Computed contacts between a two-helix minibinder and a Nocardia DUF7691 domain-containing protein

This target, a DUF7691 domain-containing protein from Nocardia, poses a mixed chemical problem. Much of the site is aromatic: Phe21, Phe28 and Trp31 lie on helices, with Phe77 and Trp80 close by. Set among them are charges of both signs, notably Glu75 beside Arg76, and a loop running through Asn83, Ser84, Tyr87 and Pro88. A binder must cover the greasy rings without stranding charge among them, yet still answer the polar groups. Every structure here was modelled, and whether a mutation helped, hurt or did nothing was likewise judged by computation, not at the bench.

Target sequence: MGYGIMAYTVEVKHLLAPSTFTSEPEEFFDWMTQVHAHSLDRPEIRTALRELFFSQSPTSSEGWAYGYALKVLCERFGGWLPNSHWYPFGSGAFDAARAALRSLDIDFDPESLIYSGSPVDLPPIDDFPCIGHLTLAELKPLAESFNAADLSAIEETSLVDSIAELRGWVNTCVEGDSDLVCFYH

Starting binder sequence: SREETLEAWKTVSEILETLKNIAMALRAILHEDPGGEFAEEIKEITQDIYEIMKKLRKIKVKLLKILLQ

This is the structural model for those sequences.
Amino acid sequence: MGYGIMAYTVEVKHLLAPSTFTSEPEEFFDWMTQVHAHSLDRPEIRTALRELFFSQSPTSSEGWAYGYALKVLCERFGGWLPNSHWYPFGSGAFDAARAALRSLDIDFDPESLIYSGSPVDLPPIDDFPCIGHLTLAELKPLAESFNAADLSAIEETSLVDSIAELRGWVNTCVEGDSDLVCFYH
Amino acid sequence: SREETLEAWKTVSEILETLKNIAMALRAILHEDPGGEFAEEIKEITQDIYEIMKKLRKIKVKLLKILLQ
């Protein structure tokens, strides 16, 4: 049906050497692939997930597989954030959100959620998934801006809901001392 | 024990994955029939699921922090 943002609250440091959190990383990897069997039906993604989980050098240049594998790691080591107003969304949604944020004096480009890049090194991704992230240090001043703003000044109800959901992602990450990682597909 | 903490973390993780899939399915129903007879009840159920997921996510984070020292 359409494209949208899958958003995750996660501490990026937990994604850098994920197999080290357990003394039985092969058993954990097997459990993780069982939970995510539907996301791992393509062998390229499963291979990429193993390489990311075990901190191995990529054996493929197909960045899309590593992008989707990173999303699985965000599911396991982080938490999915509700995205009712950002999945799916139509053309013009970023422009409308940008204009609303400017009218609220919030210095944030919402499109950076999908183009600011992966928080971990991946082979280049030519198309999907698009990846963006905000560190906790970037999220703290953004949360202050959102929490100072009067969202009722936005006239369109659906746009209010979209901006409020974005505020919710930011606040959830700050409250949990976590980063925000987003995938567009 | 650490083993018990890991099993709890896995269980909470599986519950969260299931709830996410249910919420996404309910939202797909709303997209296909936004004026349907049960649309308001489905919206309310979806929000309740999100609130439950929020509580479970906090538990998952606490368990993960224990596992990571």

The starting binder is a minibinder that uses two helices. On helix 1, Leu6 and Trp9 packed against target Phe21, and Lys20 formed a salt bridge with target Glu75. On helix 2, Tyr50 and Met53 covered target Trp80, Lys60 hydrogen-bonded to the target backbone at Glu75, Arg76 and Gly78, and Leu64, Leu67 and Leu68 lined the area around Phe77, Phe21 and His14.

The first variant carried Glu17Arg and Arg27Thr, both on helix 1. Glu17 had formed a salt bridge with target Arg76 while sitting close to the like charge of Glu75; Arg27 had hydrogen-bonded to target Asn83 and packed on Asn83 and Ser84. According to the structural model, the pair increased binding to the target, and it became the new parent sequence. Arg17 now packed on target Val35, close to Arg76, and Thr27 kept only Ser84. The binder's Glu14 picked up a salt bridge with Arg76. These contacts are trades, not a clear net gain, so they do not show which mutation helped.

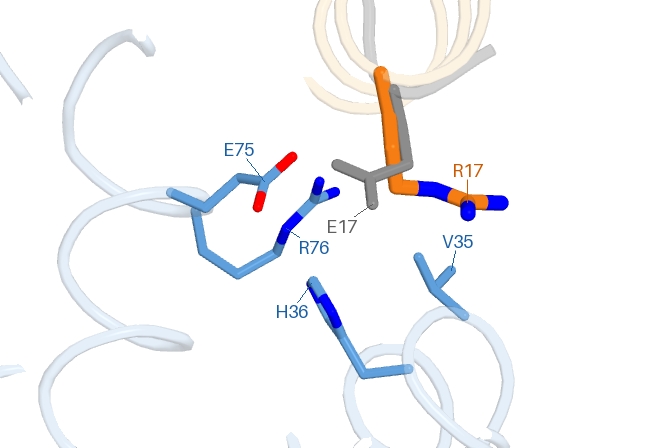
Close-up of Glu17Arg near target residues Val35, His36, Glu75 and Arg76, with the old side chain in gray, the new one in orange and the target's residues in blue. Here and below, any dashes link polar atoms that lie close in one sampled model; the text goes by what most predictions agree on, which may be fewer bonds.

The next variant combined Arg17Glu, Ala23Val and Tyr50Arg. Arg17 had packed on target Val35, Ala23 had made only marginal contact with Trp80, and Tyr50 had packed on Trp80 and Pro82. The binder with these three mutations was predicted to fall far short of the parent sequence, which stayed in place. Glu17 regained its salt bridge with target Arg76, and Val23 packed on Trp80, but Arg50 held only Pro82. A likely factor is the charge that Arg50 brought to a largely nonpolar patch, though the three mutations were not separated.

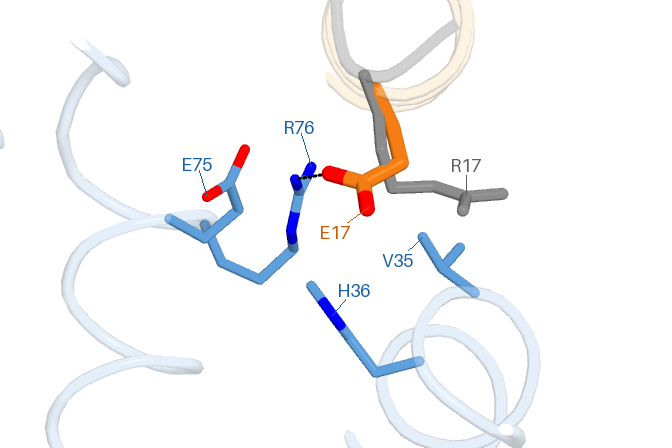
Close-up of Arg17Glu near target residues Val35, His36, Glu75 and Arg76.

Arg17Val, His31Tyr and Tyr50Asn came next. His31 had hydrogen-bonded to the backbone of target Ser84 and packed on Pro88; Arg17 and Tyr50 had the contacts just described. This variant was classed as affinity-preserving by the prediction, and the parent sequence was kept. Val17 still packed on target Val35, Tyr31 on Pro88 and Asn50 on Pro82. The hydrogen bond to Ser84 was gone, but the binder's Ser13 and Glu14 gained hydrogen bonds to Arg76 and Trp31, which may have made up the difference.

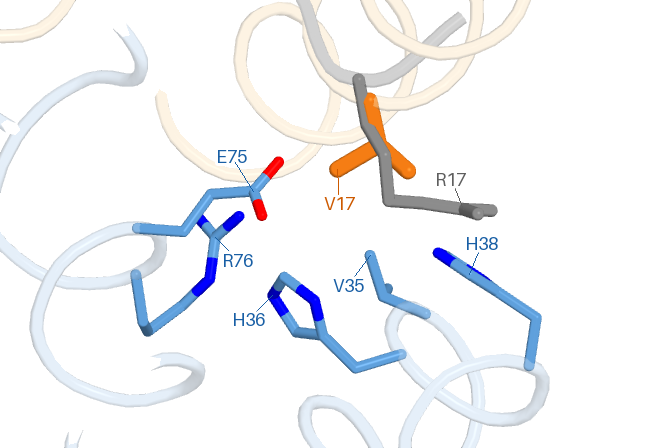
Close-up of Arg17Val near target residues Val35, His36, His38, Glu75 and Arg76.

Tyr50Asn then appeared with Leu68Ile. Tyr50 had covered target Trp80 and Pro82, and Leu68 had packed on His14 and Phe21. Set against the parent sequence, this variant was predicted to be an equivalent binder of the target, so nothing was carried forward. Asn50 kept Pro82 and Ile68 kept His14. Both replacements were uncharged, and isoleucine is as greasy as leucine, which probably explains the tolerance.

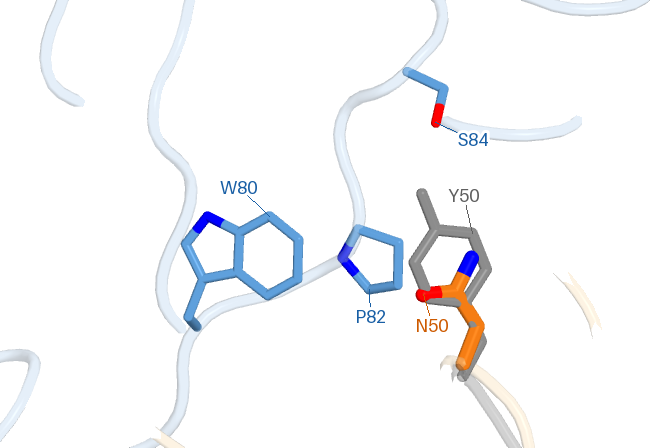
Close-up of Tyr50Asn near target residues Trp80, Pro82 and Ser84.

Another variant joined Lys10Tyr, Leu64Gly and Leu67Tyr. Lys10 had packed on target Phe28 and Trp31, Leu64 on Phe77, and Leu67 on Phe21. With these mutations the interface was expected to become much weaker, and the parent sequence stood. Tyr10 held on to both aromatic neighbors, but Gly64 touched nothing steadily, and Tyr67 shifted to target Thr22 and Phe28, with a hydrogen bond to the backbone of Ser23. Leu6, Trp9 and residue 67 all lost Phe21 at once, and that loss of nonpolar packing is a reasonable suspect.

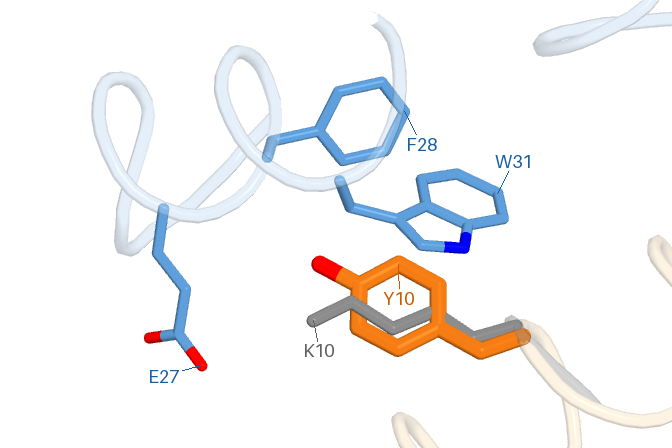
Close-up of Lys10Tyr near target residues Glu27, Phe28 and Trp31.

Ser13Gly, Lys20Asn and Leu68Asp followed. Ser13 had only grazed target Arg76, Lys20 had packed on Glu75 and Trp80 and formed a salt bridge with Glu75, and Leu68 had covered His14 and Phe21. The short version: likely no change in binding, and no change of parent sequence. Asn20 kept Trp80 but lost Glu75, while Gly13 remained marginal. Asp68 packed on His14 and hydrogen-bonded to it, a polar contact that may have offset part of what was lost.

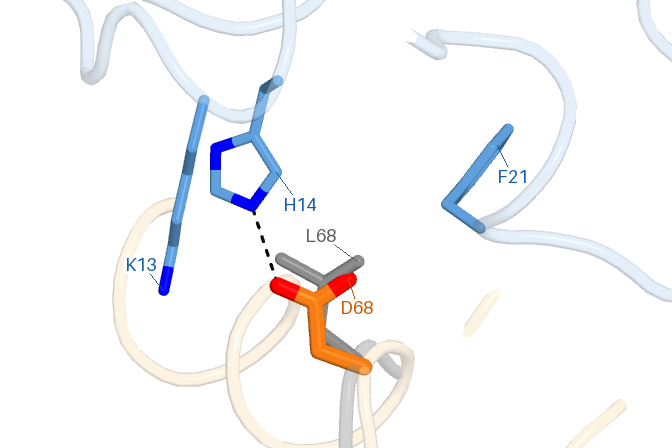
Close-up of Leu68Asp near target residues Lys13, His14 and Phe21.

The variant after that held Arg17His, Met24Val and Leu68Phe. Arg17 had packed on target Val35, Met24 on Met6, Trp80 and Tyr87, and Leu68 on His14 and Phe21. According to the structural model, this set decreased binding to the target by a large margin, and it was dropped. His17 gained a hydrogen bond to Glu75, and Phe68 reached Phe77 as well as its old partners, but Val24 made only marginal contact with Trp80. Valine is shorter than methionine, so lost reach at position 24 may have contributed.

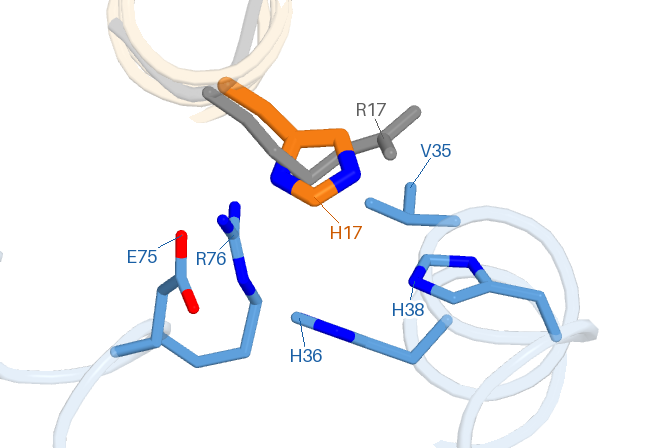
Close-up of Arg17His near target residues Val35, His36, His38, Glu75 and Arg76.

Arg17Glu and Tyr50Arg returned, this time with His31Tyr. In the parent sequence these residues had met target Val35, the Trp80 and Pro82 pair, and Ser84 with Pro88, respectively. The binder with this trio was predicted to underperform the parent sequence badly, and the parent did not change. Glu17 again paired with target Arg76, Tyr31 kept Pro88, and Arg50 packed on Pro82 with a hydrogen bond to Ser84. Since Asn50 had been tolerated, the positive charge at position 50 looks more suspect than the loss of the tyrosine ring, but Glu17 was also present both times.

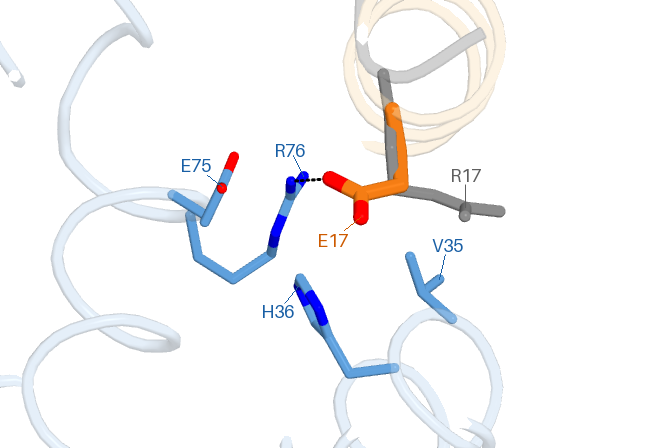
Close-up of Arg17Glu near target residues Val35, His36, Glu75 and Arg76.

Three helix 2 mutations were then made together: Tyr50Val, Lys60Asp and Leu64Val. Tyr50 had packed on target Trp80 and Pro82, Lys60 had hydrogen-bonded to the backbone of Glu75, Arg76 and Gly78, and Leu64 had packed on Phe77. The prediction labelled this variant strongly affinity-lowering, and it was set aside. Val50 kept Pro82, while Asp60 and Val64 were left with marginal contacts to Gly78 and His14. Aspartate is shorter than lysine and carries the opposite charge, so the lost hydrogen bonds are a plausible part of the cost.

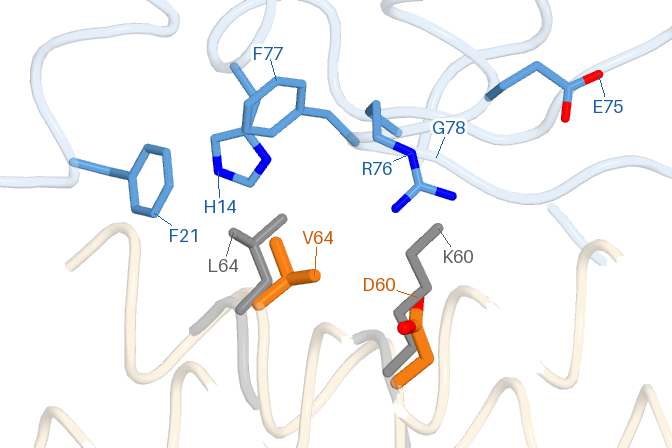
Close-up of Lys60Asp and Leu64Val near target residues His14, Phe21, Glu75, Arg76, Phe77 and Gly78.

Leu6His, Lys60Pro and Leu68Phe made up the following variant. Leu6 had packed on target Phe21, Lys60 had made its backbone hydrogen bonds, and Leu68 had covered His14 and Phe21. Set against the parent sequence, it was predicted to be a far weaker binder of the target, and the parent stayed. The model could not place this binder reliably, so its new contacts cannot be read. Proline tends to disrupt a helix, which may have mattered at position 60.

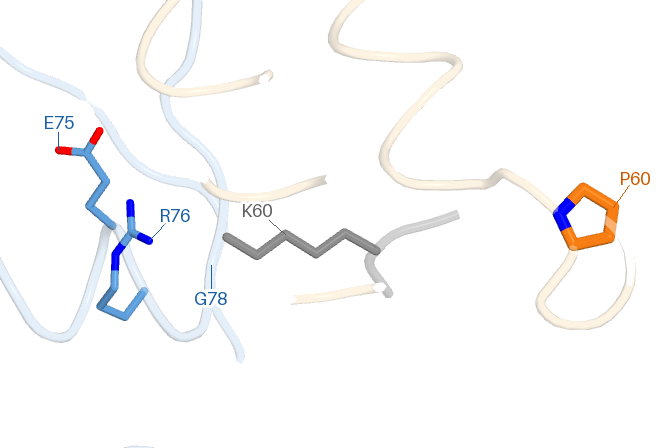
Close-up of Lys60Pro, with the variant laid onto the earlier design's pose, near target residues Glu75, Arg76 and Gly78.

Met24Arg and Met53Ile were tried next. Met24 had packed on target Met6, Trp80 and Tyr87, and Met53 on Trp80. Under these mutations the interface was computed to be neither stronger nor weaker, and the parent sequence carried on. Arg24 kept Met6 and Trp80 but gave up Tyr87, and Ile53 stayed on Trp80. Arginine is long enough to preserve much of methionine's contact, which probably explains the result.

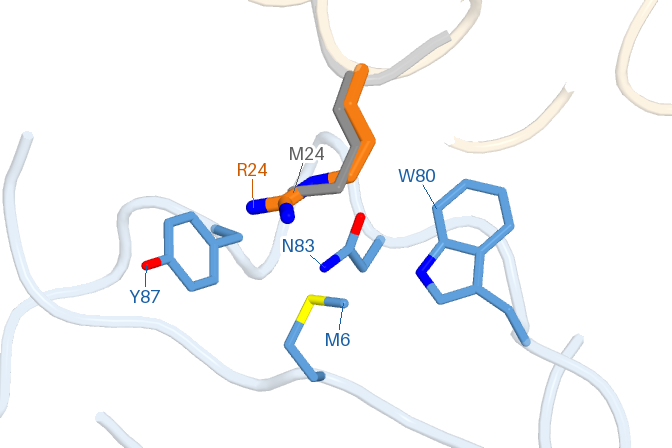
Close-up of Met24Arg near target residues Met6, Trp80, Asn83 and Tyr87.

Ser13Ile, Glu14Asp and Arg57Tyr formed another set. Ser13 had grazed target Arg76; Glu14 had packed on Trp31 and Val35 and formed a salt bridge with Arg76; Arg57 had packed on Gly79. The short version here was likely no change, so the mutations were not kept. Ile13 packed on Trp31 and Arg76, and Tyr57 on Thr9, Gly78 and Gly79, while Asp14 lost the salt bridge. The added packing may have balanced that loss.

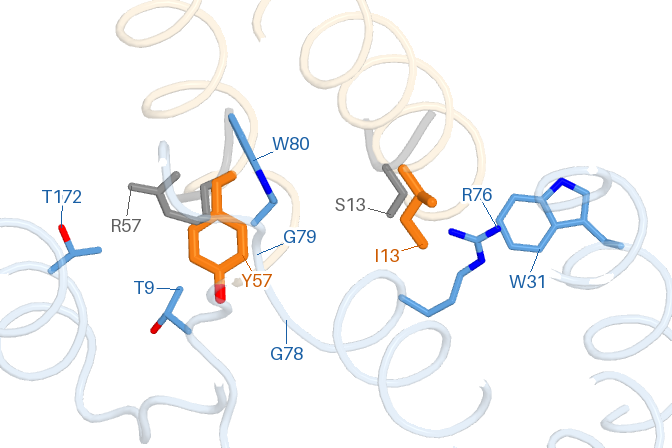
Close-up of Arg57Tyr and Ser13Ile near target residues Thr9, Trp31, Arg76, Gly78, Gly79, Trp80 and Thr172.

Lys10Tyr came back alongside Thr27His and Leu68Gln. Lys10 had packed on target Phe28 and Trp31, Thr27 on Ser84, and Leu68 on His14 and Phe21. According to the structural model, this combination greatly decreased binding to the target, and the parent sequence was retained. Yet Tyr10 kept both aromatics, His27 hydrogen-bonded to the backbone of Ser84 and Tyr87, and Gln68 hydrogen-bonded to His14. The contacts do not account for so large a drop.

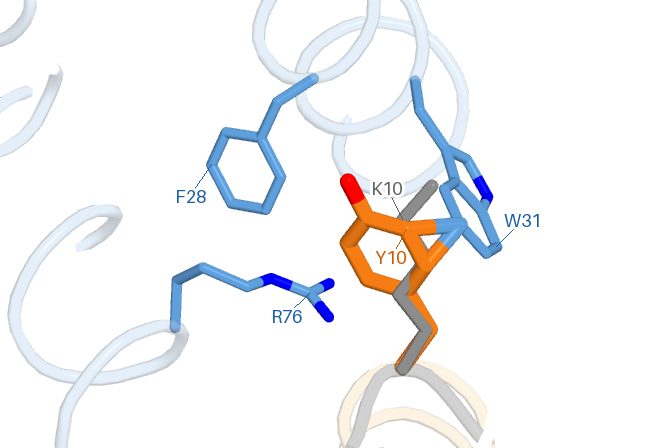
Close-up of Lys10Tyr near target residues Phe28, Trp31 and Arg76.

Leu6Arg was paired with Leu68Ile. Leu6 had packed on target Phe21, and Leu68 on Phe21 and His14. The binder with both mutations was predicted to do worse than the parent sequence, which remained. Arg6 formed a salt bridge with target Glu24 and a hydrogen bond to Ser23, but left Phe21; Trp9 let go of Phe21 too. Ile68 kept its contacts and had been tolerated before, so suspicion falls on Arg6, where new polar contacts seem not to have repaid the lost nonpolar one.

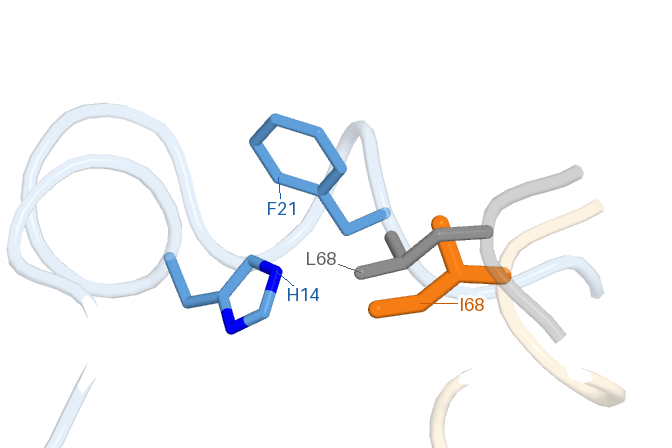
Close-up of Leu68Ile near target residues His14 and Phe21.

Ser13Asp, Arg17Glu and Leu64Asp came as another trio. Ser13 had only grazed target Arg76, Arg17 had packed on Val35, and Leu64 had packed on Phe77. The variant was annotated as affinity-preserving by computation, and the parent sequence did not change. Asp13 and Glu17 both formed salt bridges with Arg76, and Asp13 also hydrogen-bonded to His36, while Asp64 was left with a marginal touch on Phe21. Acidic side chains facing Arg76 may have compensated for the weakened packing at position 64.

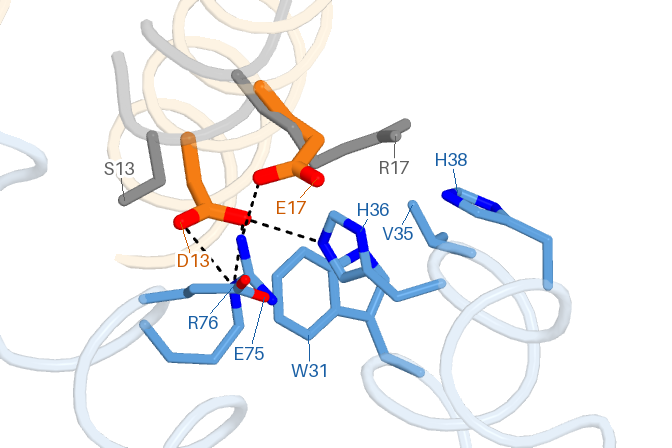
Close-up of Arg17Glu and Ser13Asp near target residues Trp31, Val35, His36, His38, Glu75 and Arg76.

Next were Arg17Phe, Thr27Asn and Leu67Phe. These positions had met target Val35, Ser84 and Phe21, respectively. Against the parent sequence, the variant was predicted to be an equivalent binder, and it was not carried forward. Phe17 packed on Val35, His36 and Glu75, Asn27 added a hydrogen bond to Ser84, and Phe67 stayed on Phe21. Phenylalanine is nonpolar like leucine, which fits the tolerance at position 67.

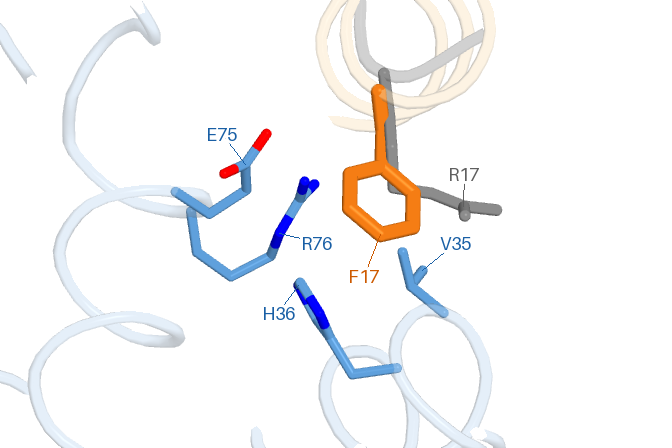
Close-up of Arg17Phe near target residues Val35, His36, Glu75 and Arg76.

Trp9Phe, Arg17Glu and Thr46Ile followed. Trp9 had packed on target Phe21, Phe28, Arg76 and Phe77, Arg17 had packed on Val35, and Thr46 had no steady contact. With these changes the interface was expected to become neither stronger nor weaker, and the parent sequence held. Phe9 kept only Phe28, Glu17 paired with Arg76, and Ile46 still touched nothing. Leu6 moved onto Phe28 and Ser13 onto Trp31, which may have covered for the smaller ring.

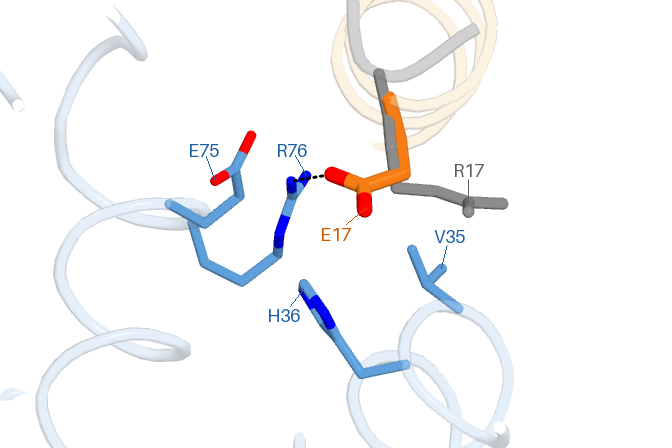
Close-up of Arg17Glu near target residues Val35, His36, Glu75 and Arg76.

The last variant combined Leu6Tyr, Trp9Phe and Thr27Gln. Leu6 had packed on target Phe21, Trp9 on Phe21, Phe28, Arg76 and Phe77, and Thr27 on Ser84. The short version: likely better binding, and the variant replaced the parent sequence. Tyr6 packed on target Phe21, Thr22, Glu27 and Phe28 and hydrogen-bonded to Glu27. Phe9 held Phe21 and Phe28, Gln27 hydrogen-bonded to Asn83, and Lys10 gained a salt bridge with Glu27. Tyrosine can offer both a ring and a hydroxyl, which suits an aromatic patch edged by an acid, but the three mutations were not tested apart.

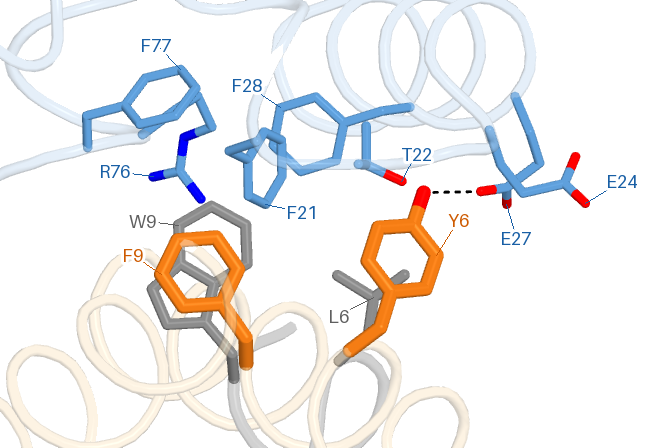
Close-up of Trp9Phe and Leu6Tyr near target residues Phe21, Thr22, Glu24, Glu27, Phe28, Arg76 and Phe77.

That variant was the best of the run, and it was predicted to bind far better than the starting design. It differs from the start by Leu6Tyr, Trp9Phe, Glu17Arg and Arg27Gln.

Final binder sequence: SREETYEAFKTVSEILRTLKNIAMALQAILHEDPGGEFAEEIKEITQDIYEIMKKLRKIKVKLLKILLQ

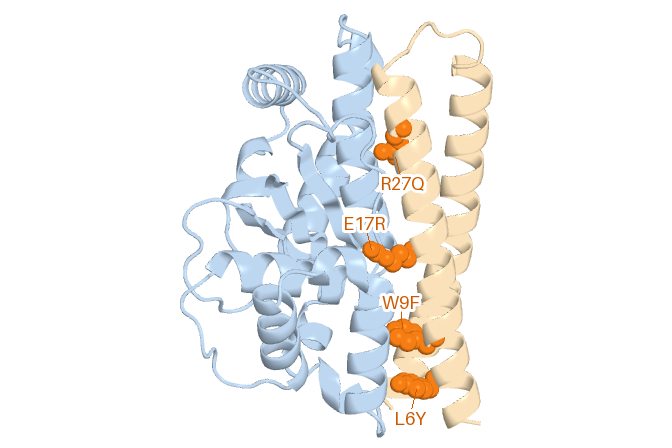
The whole final complex, with the target in pale blue, the binder in pale orange and the side chains that differ from the start shown as orange spheres.

Taken together, the predictions favor a binder that covers the target's aromatic surface first and adds polar contacts at its edges. At position 6, a tyrosine over target Phe21 and Phe28, within reach of Glu27, appeared in the best design, whereas arginine and histidine appeared only in weaker variants. Phenylalanine sufficed at position 9. Lysine is the safer choice at position 10, since both variants with tyrosine there fell far behind, though always in company. Lysine is also favored at position 60, where it reaches the target backbone and where aspartate and proline each came with large losses.

Near target Trp80 and Pro82, position 50 accepted tyrosine or asparagine, while both variants with arginine did much worse. Position 24 seems to want a long side chain: methionine and arginine served, and valine came with a large loss. Position 27 suits a small or polar residue facing Asn83 and Ser84, with glutamine in the best design. Leucine is a sound default at positions 64, 67 and 68, although some replacements were tolerated, even aspartate at 64 and 68.

Other positions were forgiving. Position 13 took glycine, isoleucine and aspartate without a predicted change, and position 17 accepted valine, phenylalanine and, in some combinations, glutamate, so its arginine is helpful at most and not clearly essential. What to avoid, on this evidence, is charge against the Trp80 patch, polar replacements for the packing on Phe21 at position 6, and anything that costs helix 2 its lysine at position 60. Because most mutations arrived in groups, these are leanings to test one at a time.